# Editing a nanobody against the toxin HicA

The target is the bacterial toxin HicA: MSQPIFQQLQHGQELSFNEVQRLIGQLGFRQVSLSRLHFIYAHDKVRELLSLQNADGKVKSWQLRQILYLVQKYQLEEV

The starting binder is a 115-residue nanobody: QVQLQESGGGLVQAGGSLRLSCAASGSVTRIVLATWYRQAPGKQREWVATMFADVLKRYASSVEGRFTLSRDNAKNTVYLQMNSLKPEDTAVYYCNLLHKGTQYWGQGTQVTVSS

Structure prediction before any mutation:
């Protein structure tokens, strides 16, 4: 049985905050605000704002789920 | 509609290398997620590797360090470079692309690794 894509992307190691920042940047998200706890991103084709939290250099799994949701909802591609 | 064709399989001796291709037909510039699976006779299909854009690349433990994902956007093609092949890698390899909420599957390419 194949693993769901979400679980596949978490295989073997935690999600690096820097990796996820690079990922959403390549998907066309741009940072529009910064607080100590939250990096806020916008995308020209996406209605929602995307919030990432840097948890000691890592990204929480629900944030990856949110990114996957937006990619599917807005059919995002690399810029 | 998107159609996928795998290629690059064949017979190779243990320790050898093959590069599998997964070519998408039509305009598919929106493909961001690609996955390779394999299925040996009498076994369940198993996950091999997944690529999210060209940033997140993840591999099953049995192939990590030997297999490498890449892509060529100009050709709408995803590659799986398979090095240091073992007889246990013998299987039909399938690619899967996620496009507009739908998963598309190829028909598979046979890889046979002889000892």
């Amino acid at each position: 049985m194949s693993q769901p894509i979400f679980q596949q992307l978490q295989h073997g190691q935690e999600l690096s905050f820097n990796e996820v920042q690079r990922l959403i940047g390549q998907l066309g998200f741009r940072q529009v605000s910064l607080s100590r706890l939250h990096f806020i991103y916008a995308h020209d084709k996406v209605r929602e704002l995307l919030s990432l939290q840097n948890a000691d250099g890592k990204v929480k799994s629900w944030q990856l789920r949110q990114i996957l949701y937006l990619v599917q909802k807005y059919q995002l591609e690399e810029v | 509609q998107v159609q996928l064709q795998e290629s690059g399989g064949g017979l190779v001796q243990a320790g050898g290398s093959l590069r599998l291709s997964c070519a998408a037909s039509g305009s598919v510039t929106r493909i961001v997620l690609a996955t390779w699976y394999r299925q040996a006779p009498g076994k369940q299909r198993e996950w091999v590797a997944t690529m999210f854009a060209d940033v997140l690349k993840r591999y099953a433990s049995s192939v990590e360090g030997r297999f490498t994902l890449s892509r060529d956007n100009a050709k709408n093609t995803v590659y799986l470079q398979m090095n240091s092949l073992k007889p246990e890698d013998t299987a039909v390899y399938y690619c899967n692309l996620l496009h507009k909420g739908t998963q598309y599957w190829g028909q598979g390419t046979q890889v046979t690794v002889s000892s």

The site on HicA combines a hydrophobic patch of helix residues, including L9, L23, L27, L64, I67 and L68, with polar neighbors such as Q8, E19 and Q26 and the acidic loop residues E77 and E78. The nanobody meets it with its complementarity-determining regions (CDRs) and part of its framework. Numbering is sequential along each chain and follows no antibody scheme.

All structures and binding outcomes here are predictions, with no experimental measurements behind them. Every edit is made in the binder, and each design is compared with the template, the best sequence up to that point.

## 1. T29D and R58K

The first design combines T29D in CDR1 with R58K in CDR2, and its predicted affinity is much lower. The complex cannot be modelled reliably. In the template, binder T29 hydrogen-bonds to target E77, while binder R58 lies against target Q8, L9 and Q13, bonds to the L9 backbone and forms a salt bridge with E19. Aspartate may be repelled by E77, and lysine keeps arginine's charge without its broad hydrogen-bonding group. Either could be responsible, and neither is kept.

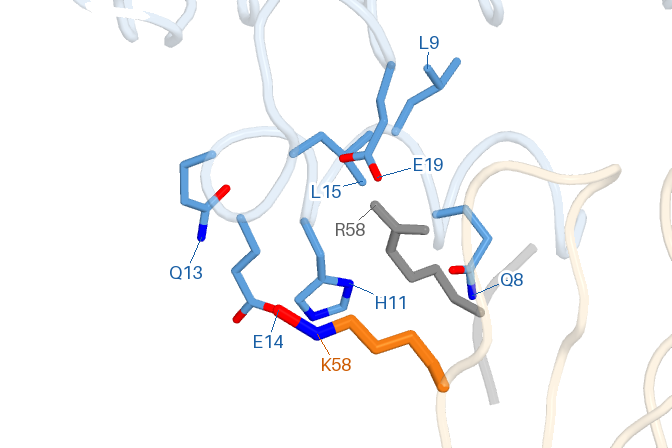
R58K is shown with target Q8, L9, Q13 and E19, with the old side chain gray, the new one orange and target residues blue. The close-ups each come from a single predicted structure, whose polar contacts are dashed; the text follows the consensus of the predictions, so the two can differ.

## 2. T35S

With T35S in CDR1, the design comes out ahead in the prediction. The threonine only grazes target Q8; the serine grazes both I5 and Q8, and binder L33 loses its contact with target I5. These contacts do not explain the gain, although removing a methyl group might ease crowding. This design becomes the template.

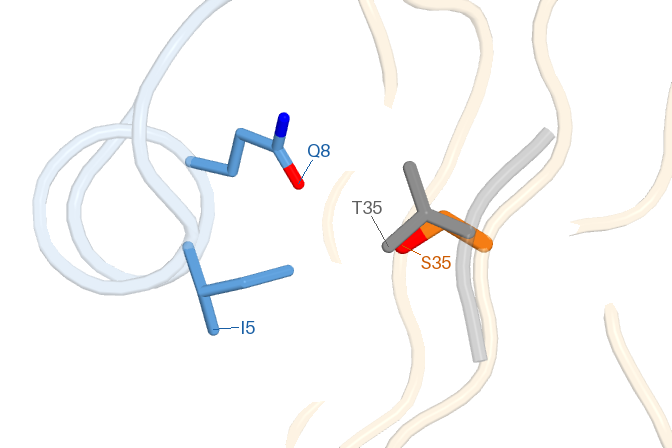
T35S is shown beside target I5 and Q8.

## 3. T29N and Q103N

The predicted effect of T29N in CDR1 together with Q103N in CDR3 is positive. In the current template, binder T29 no longer holds a steady contact with HicA. Asparagine rests against target E77 and hydrogen-bonds to it, as suits a neutral amide beside a carboxylate. Binder position 103 has no lasting target contact before or after. The bond is a plausible source of the gain, but the edits are not separated, and both are carried forward.

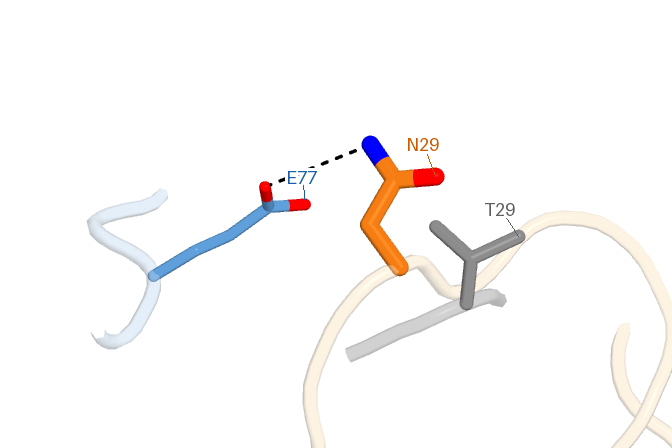
T29N is shown beside target E77.

## 4. N29T and R30N

Pairing N29T with R30N in CDR1 leaves predicted affinity about the same. The restored threonine hydrogen-bonds to target E77, as the asparagine does, and binder position 30 touches E77 with either side chain. Threonine can therefore supply the bond in this setting, which cautions against crediting the previous gain to asparagine alone. The template is unchanged.

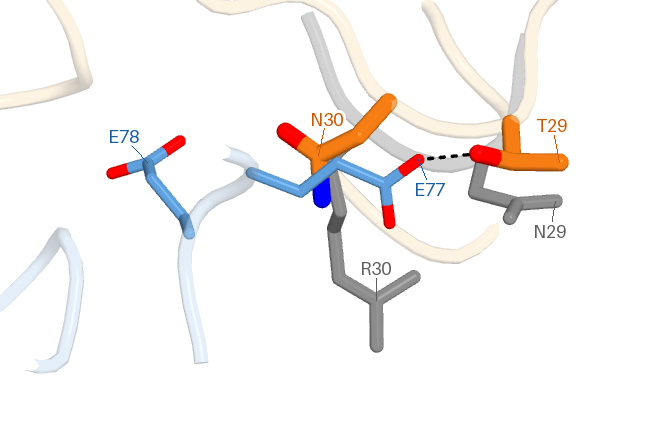
R30N and N29T are shown with target E77 and E78.

## 5. R30N

On its own, R30N comes out level with the template in the prediction. Binder R30 leans on target E77, whereas asparagine contacts target E78 and hydrogen-bonds to its backbone. One contact seems to substitute for another, and the positive charge appears dispensable despite the acidic surroundings. The edit is not adopted here.

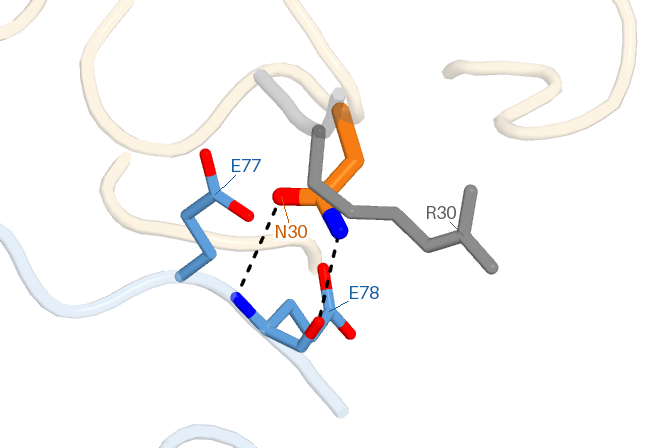
R30N is shown next to target E77 and E78.

## 6. A53S and R58Y

This design makes two CDR2 edits, A53S and R58Y, and falls far behind in the prediction. No dependable binding arrangement emerges. Serine adds a hydroxyl where binder A53 touches target E78. Tyrosine puts a rigid, neutral ring in place of the arginine that pairs with target E19 and bonds to the backbone of target L9. Disrupting those interactions could be costly, though the serine may also contribute. Both edits are dropped.

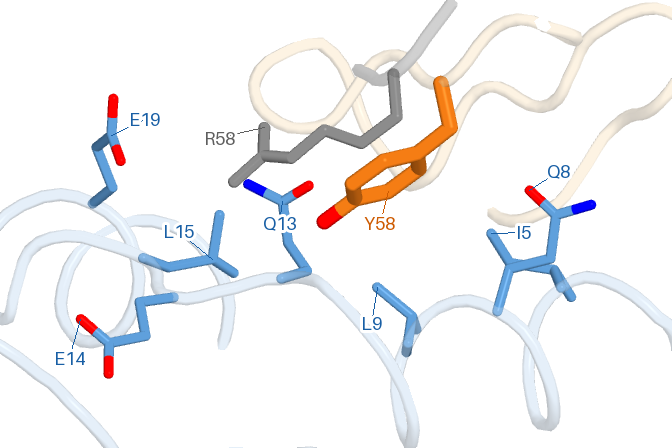
R58Y is shown among target Q8, L9, Q13 and E19.

## 7. D54E and L56F

For D54E and L56F, both in CDR2, the predicted effect is strongly negative. Binder D54 only brushes target Q26 and E78, while the glutamate variant makes backbone hydrogen bonds with them. Binder L56 sits against target L15, E19 and L23; phenylalanine instead meets L9, L23 and L64.

The neighbors also change: binder V55 loses target E19, and binder R58 loses target Q8 and its bond to the L9 backbone. The larger side chains may shift the loop, so that new contacts come at the expense of established ones. The template stays as it is.

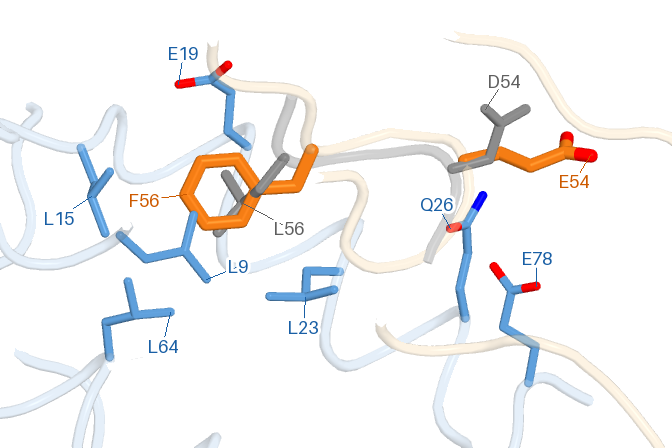
L56F and D54E are shown with target L9, L15, E19, L23, Q26, L64 and E78.

## 8. F52Y

The single CDR2 edit F52Y gives much lower predicted affinity. Binder F52 nestles among target L9, L23, L27, L64, I67, L68 and V71, and the tyrosine variant cannot be placed on HicA with confidence. The only addition is a hydroxyl, which probably finds neither room nor a hydrogen-bond partner in this nonpolar pocket. Phenylalanine is retained.

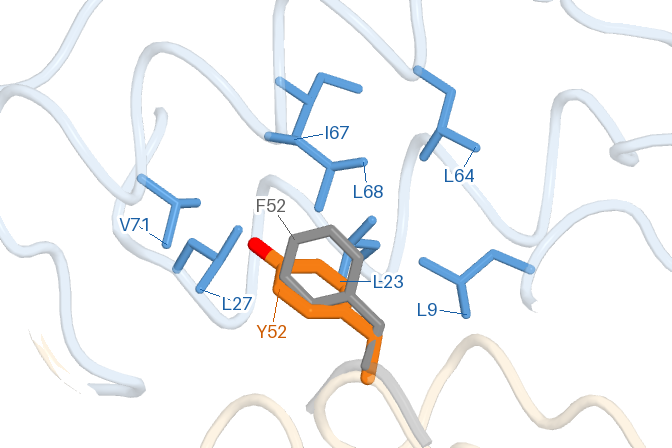
F52Y, laid onto the template's pose, is shown among target L9, L23, L27, L64, I67, L68 and V71.

## 9. T50I and L98Y

Together, T50I in CDR2 and L98Y in CDR3 have an essentially neutral predicted effect. Binder T50 touches target Q8 and L9 and hydrogen-bonds to Q8. Isoleucine gives up the bond but extends its contact to target I5. At binder position 98, tyrosine keeps leucine's contact with target I5 and loses the one with Q72. Gains and losses may cancel, and neither edit is carried forward.

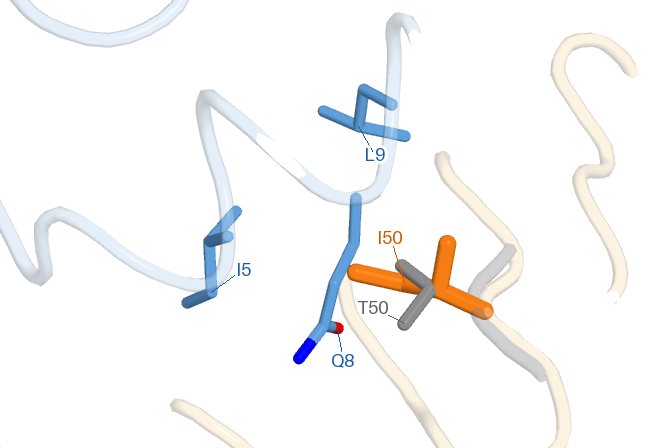
T50I is shown with target I5, Q8 and L9.

## 10. R58T and K100P

Predicted affinity is far lower with R58T in CDR2 and K100P in CDR3. The modelled complex is too uncertain to assign new contacts. Threonine is short and uncharged, so it is unlikely to reproduce arginine's reach to target E19 and the L9 backbone. Proline removes the lysine lying against target Q75 and constrains the CDR3 backbone. Each replacement of binder R58 so far has accompanied a large predicted loss, but always alongside another edit. The template is kept.

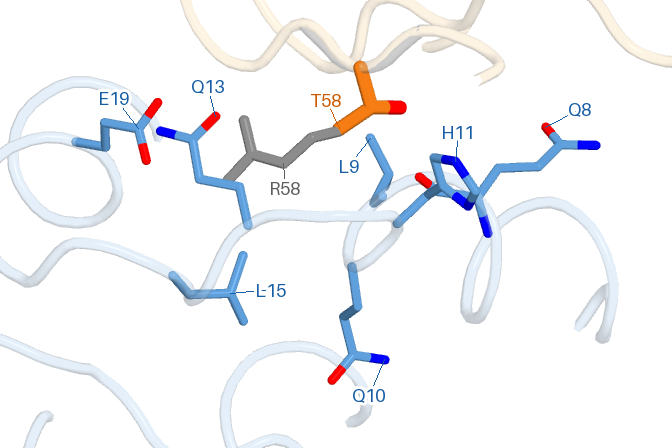
R58T, superimposed on the template's pose, is shown with target Q8, L9, Q13 and E19.

## 11. N29S and F52K

The combination of N29S in CDR1 and F52K in CDR2 comes out far behind in the prediction, with no trustworthy placement on HicA. Serine shortens the side chain that bonds to target E77. Lysine would bring a charge into the pocket lined by target L9, L23 and L64. Burying an unpaired charge is expensive, so F52K is the likelier cause, consistent with F52Y, although it is not isolated. Neither edit is kept.

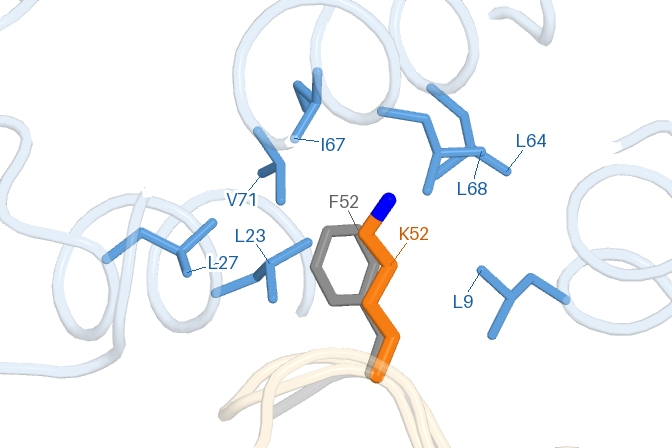
F52K, overlaid on the template's pose, is shown among target L9, L23, L27, L64, I67, L68 and V71.

## 12. S35H

S35H in CDR1 has a large negative predicted effect. Binder S35 makes only glancing contact with target Q8, yet the histidine variant yields no reliable complex. Read with T35S, this suggests a cramped position where serine fits better than threonine and a ring fits poorly. A residue can matter through the space it leaves free. Serine stays.

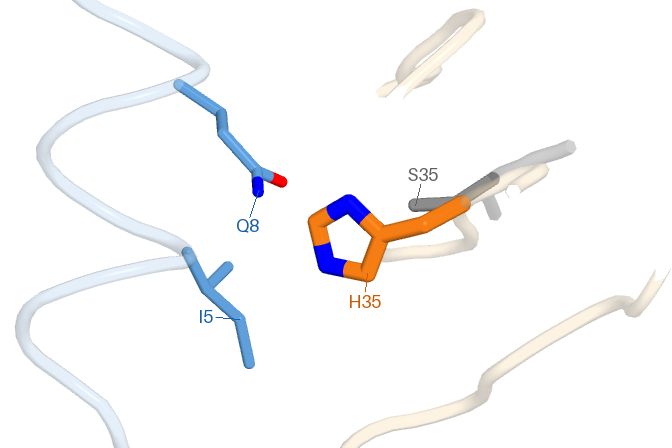
S35H is shown near target I5 and Q8.

## 13. R30K and L56D

With R30K in CDR1 and L56D in CDR2, predicted affinity is much lower, and the binder's position on HicA is unresolved. Lysine preserves the charge beside target E77, at a position that has already tolerated asparagine. Aspartate would replace leucine's nonpolar contact with target L15 and L23 and put a negative charge near target E19. That makes L56D the more probable cause, but the pair is tested, and discarded, together.

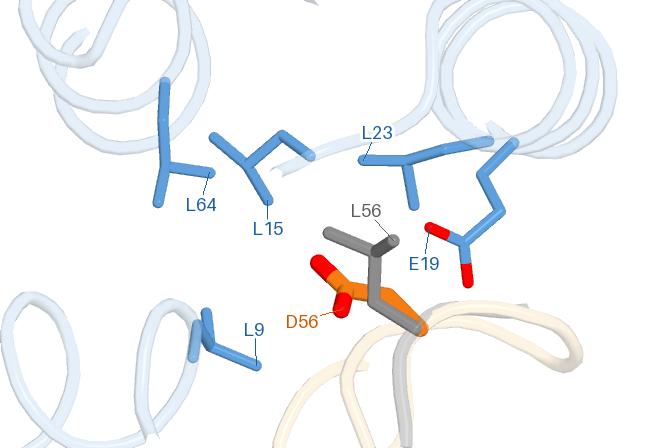
L56D, placed on the template's pose, is shown with target L9, L15, E19, L23 and L64.

## 14. L56Y

Made alone, L56Y puts the design far behind in the prediction. Leucine's contacts with target L15, E19 and L23 give way to an interface that cannot be modelled confidently. Alongside the phenylalanine and aspartate designs, this suggests that the position needs a medium-sized, branched hydrophobic side chain, with aromatic rings too bulky and aspartate too polar. The template keeps leucine.

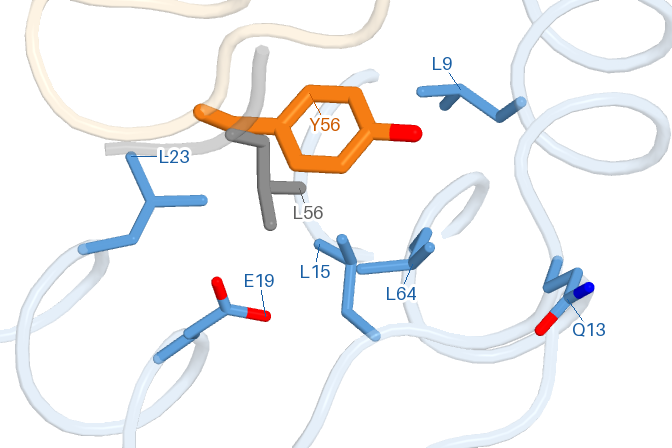
L56Y is shown among target L9, L15, E19, L23 and L64.

## 15. R30N and V32L

Combining R30N and V32L in CDR1 gives higher predicted affinity. Binder V32 touches target E77, while the longer leucine reaches target E78 and L27, at the hydrophobic patch. At binder position 30, arginine's contact with E77 becomes a faint one between asparagine and E78. Since R30N alone is neutral on this template, V32L probably drives the gain, possibly in cooperation with it.

Elsewhere, binder D54 gains a hydrogen bond to target Q26 but approaches the like-charged E78, and binder K100 forms a salt bridge with target E77. Binder F52 loses target V71, binder V55 loses target Q26, and binder R58 loses its salt bridge to target E19, so that bridge is evidently not essential. Both edits enter the template.

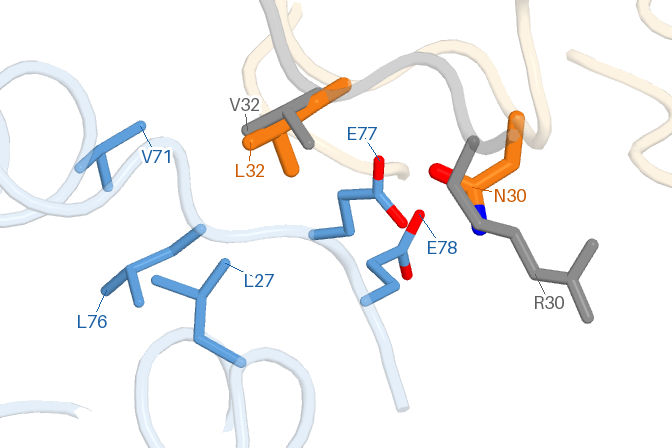
V32L and R30N are shown with target L27, V71, L76, E77 and E78.

## 16. F52L

The predicted effect of F52L in CDR2 is negative. Leucine keeps contact with target L9 and L23 but misses L64, I67 and L68, which phenylalanine reaches. Nearby contacts rearrange: binder L33 trades target L68 for F6, binder L32 trades target E78 for E77, binder T50 picks up target I5, and binder N29 loses its bond to target E77. Leucine seems chemically suitable but too small to fill the pocket, which would explain a milder loss than with tyrosine. The edit is not kept.

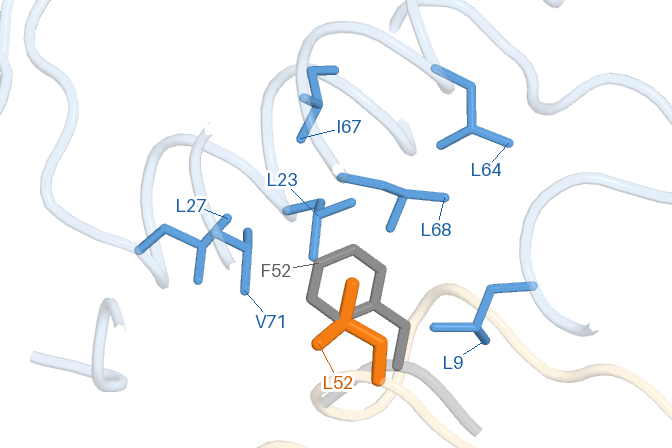
F52L is shown among target L9, L23, L27, L64, I67, L68 and V71.

## 17. L32V and T102R

A design carrying L32V in CDR1 and T102R in CDR3 comes out behind in the prediction. Valine gives up target L27 and E78 and returns to E77, while binder position 102 makes no persistent target contact with either residue. Binder F52 regains target V71, and binder N30 touches target E77. Binder R58 recovers its salt bridge to target E19 but loses a bond to the E14 backbone. Binder D54 loses its bond to target Q26 and moves away from E78. This partial reversal of design 15 supports leucine at position 32, though an indirect effect of T102R cannot be excluded. The template stands.

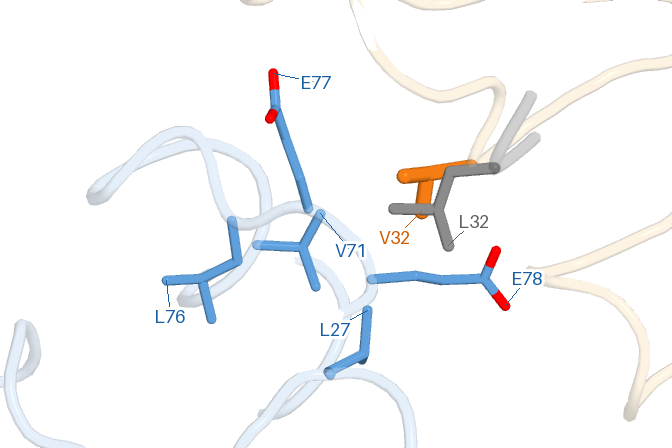
L32V is shown with target L27, V71, L76, E77 and E78.

## The best design

Design 15 is the best overall. It carries T29N, R30N, V32L, T35S and Q103N, has a confidently modelled interface, and comes out far ahead of the starting nanobody in the prediction.

Its sequence is: QVQLQESGGGLVQAGGSLRLSCAASGSVNNILLASWYRQAPGKQREWVATMFADVLKRYASSVEGRFTLSRDNAKNTVYLQMNSLKPEDTAVYYCNLLHKGTNYWGQGTQVTVSS

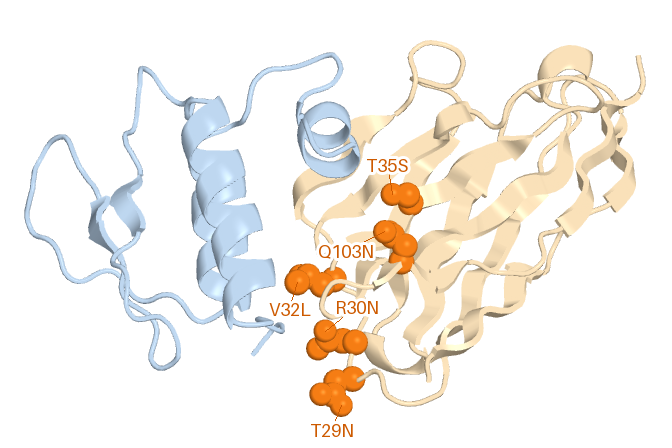
The whole final complex is shown with HicA in pale blue, the binder in pale orange and the side chains that differ from the start as orange spheres.

## What HicA wants from a binder

The predictions favor a closely fitted hydrophobic center. Binder position 52 does best with phenylalanine, set among target L9, L23, L64, I67 and L68, and position 56 with leucine, against target E19 and L23. Leucine at binder position 32 appears to extend this center to target L27, while position 35 favors a small serine.

Around the center, the predictions favor polar partners. Arginine at binder position 58 bonds to the target backbone at L9 and E14 and is worth preserving, though it is never edited alone. A neutral hydrogen-bond donor at binder position 29 and lysine at 100 meet target E77. Binder Y37, W47 and T50 bond to target Q8, binder S61 to target H11, and binder R71 pairs with target E78; of these, only T50 is varied, and its bond seems replaceable. Binder position 30 accepts arginine or asparagine.

The changes to avoid, as far as the predictions show, are a polar, charged or smaller side chain at binder position 52, an aromatic or acidic one at 56, and added bulk at 35.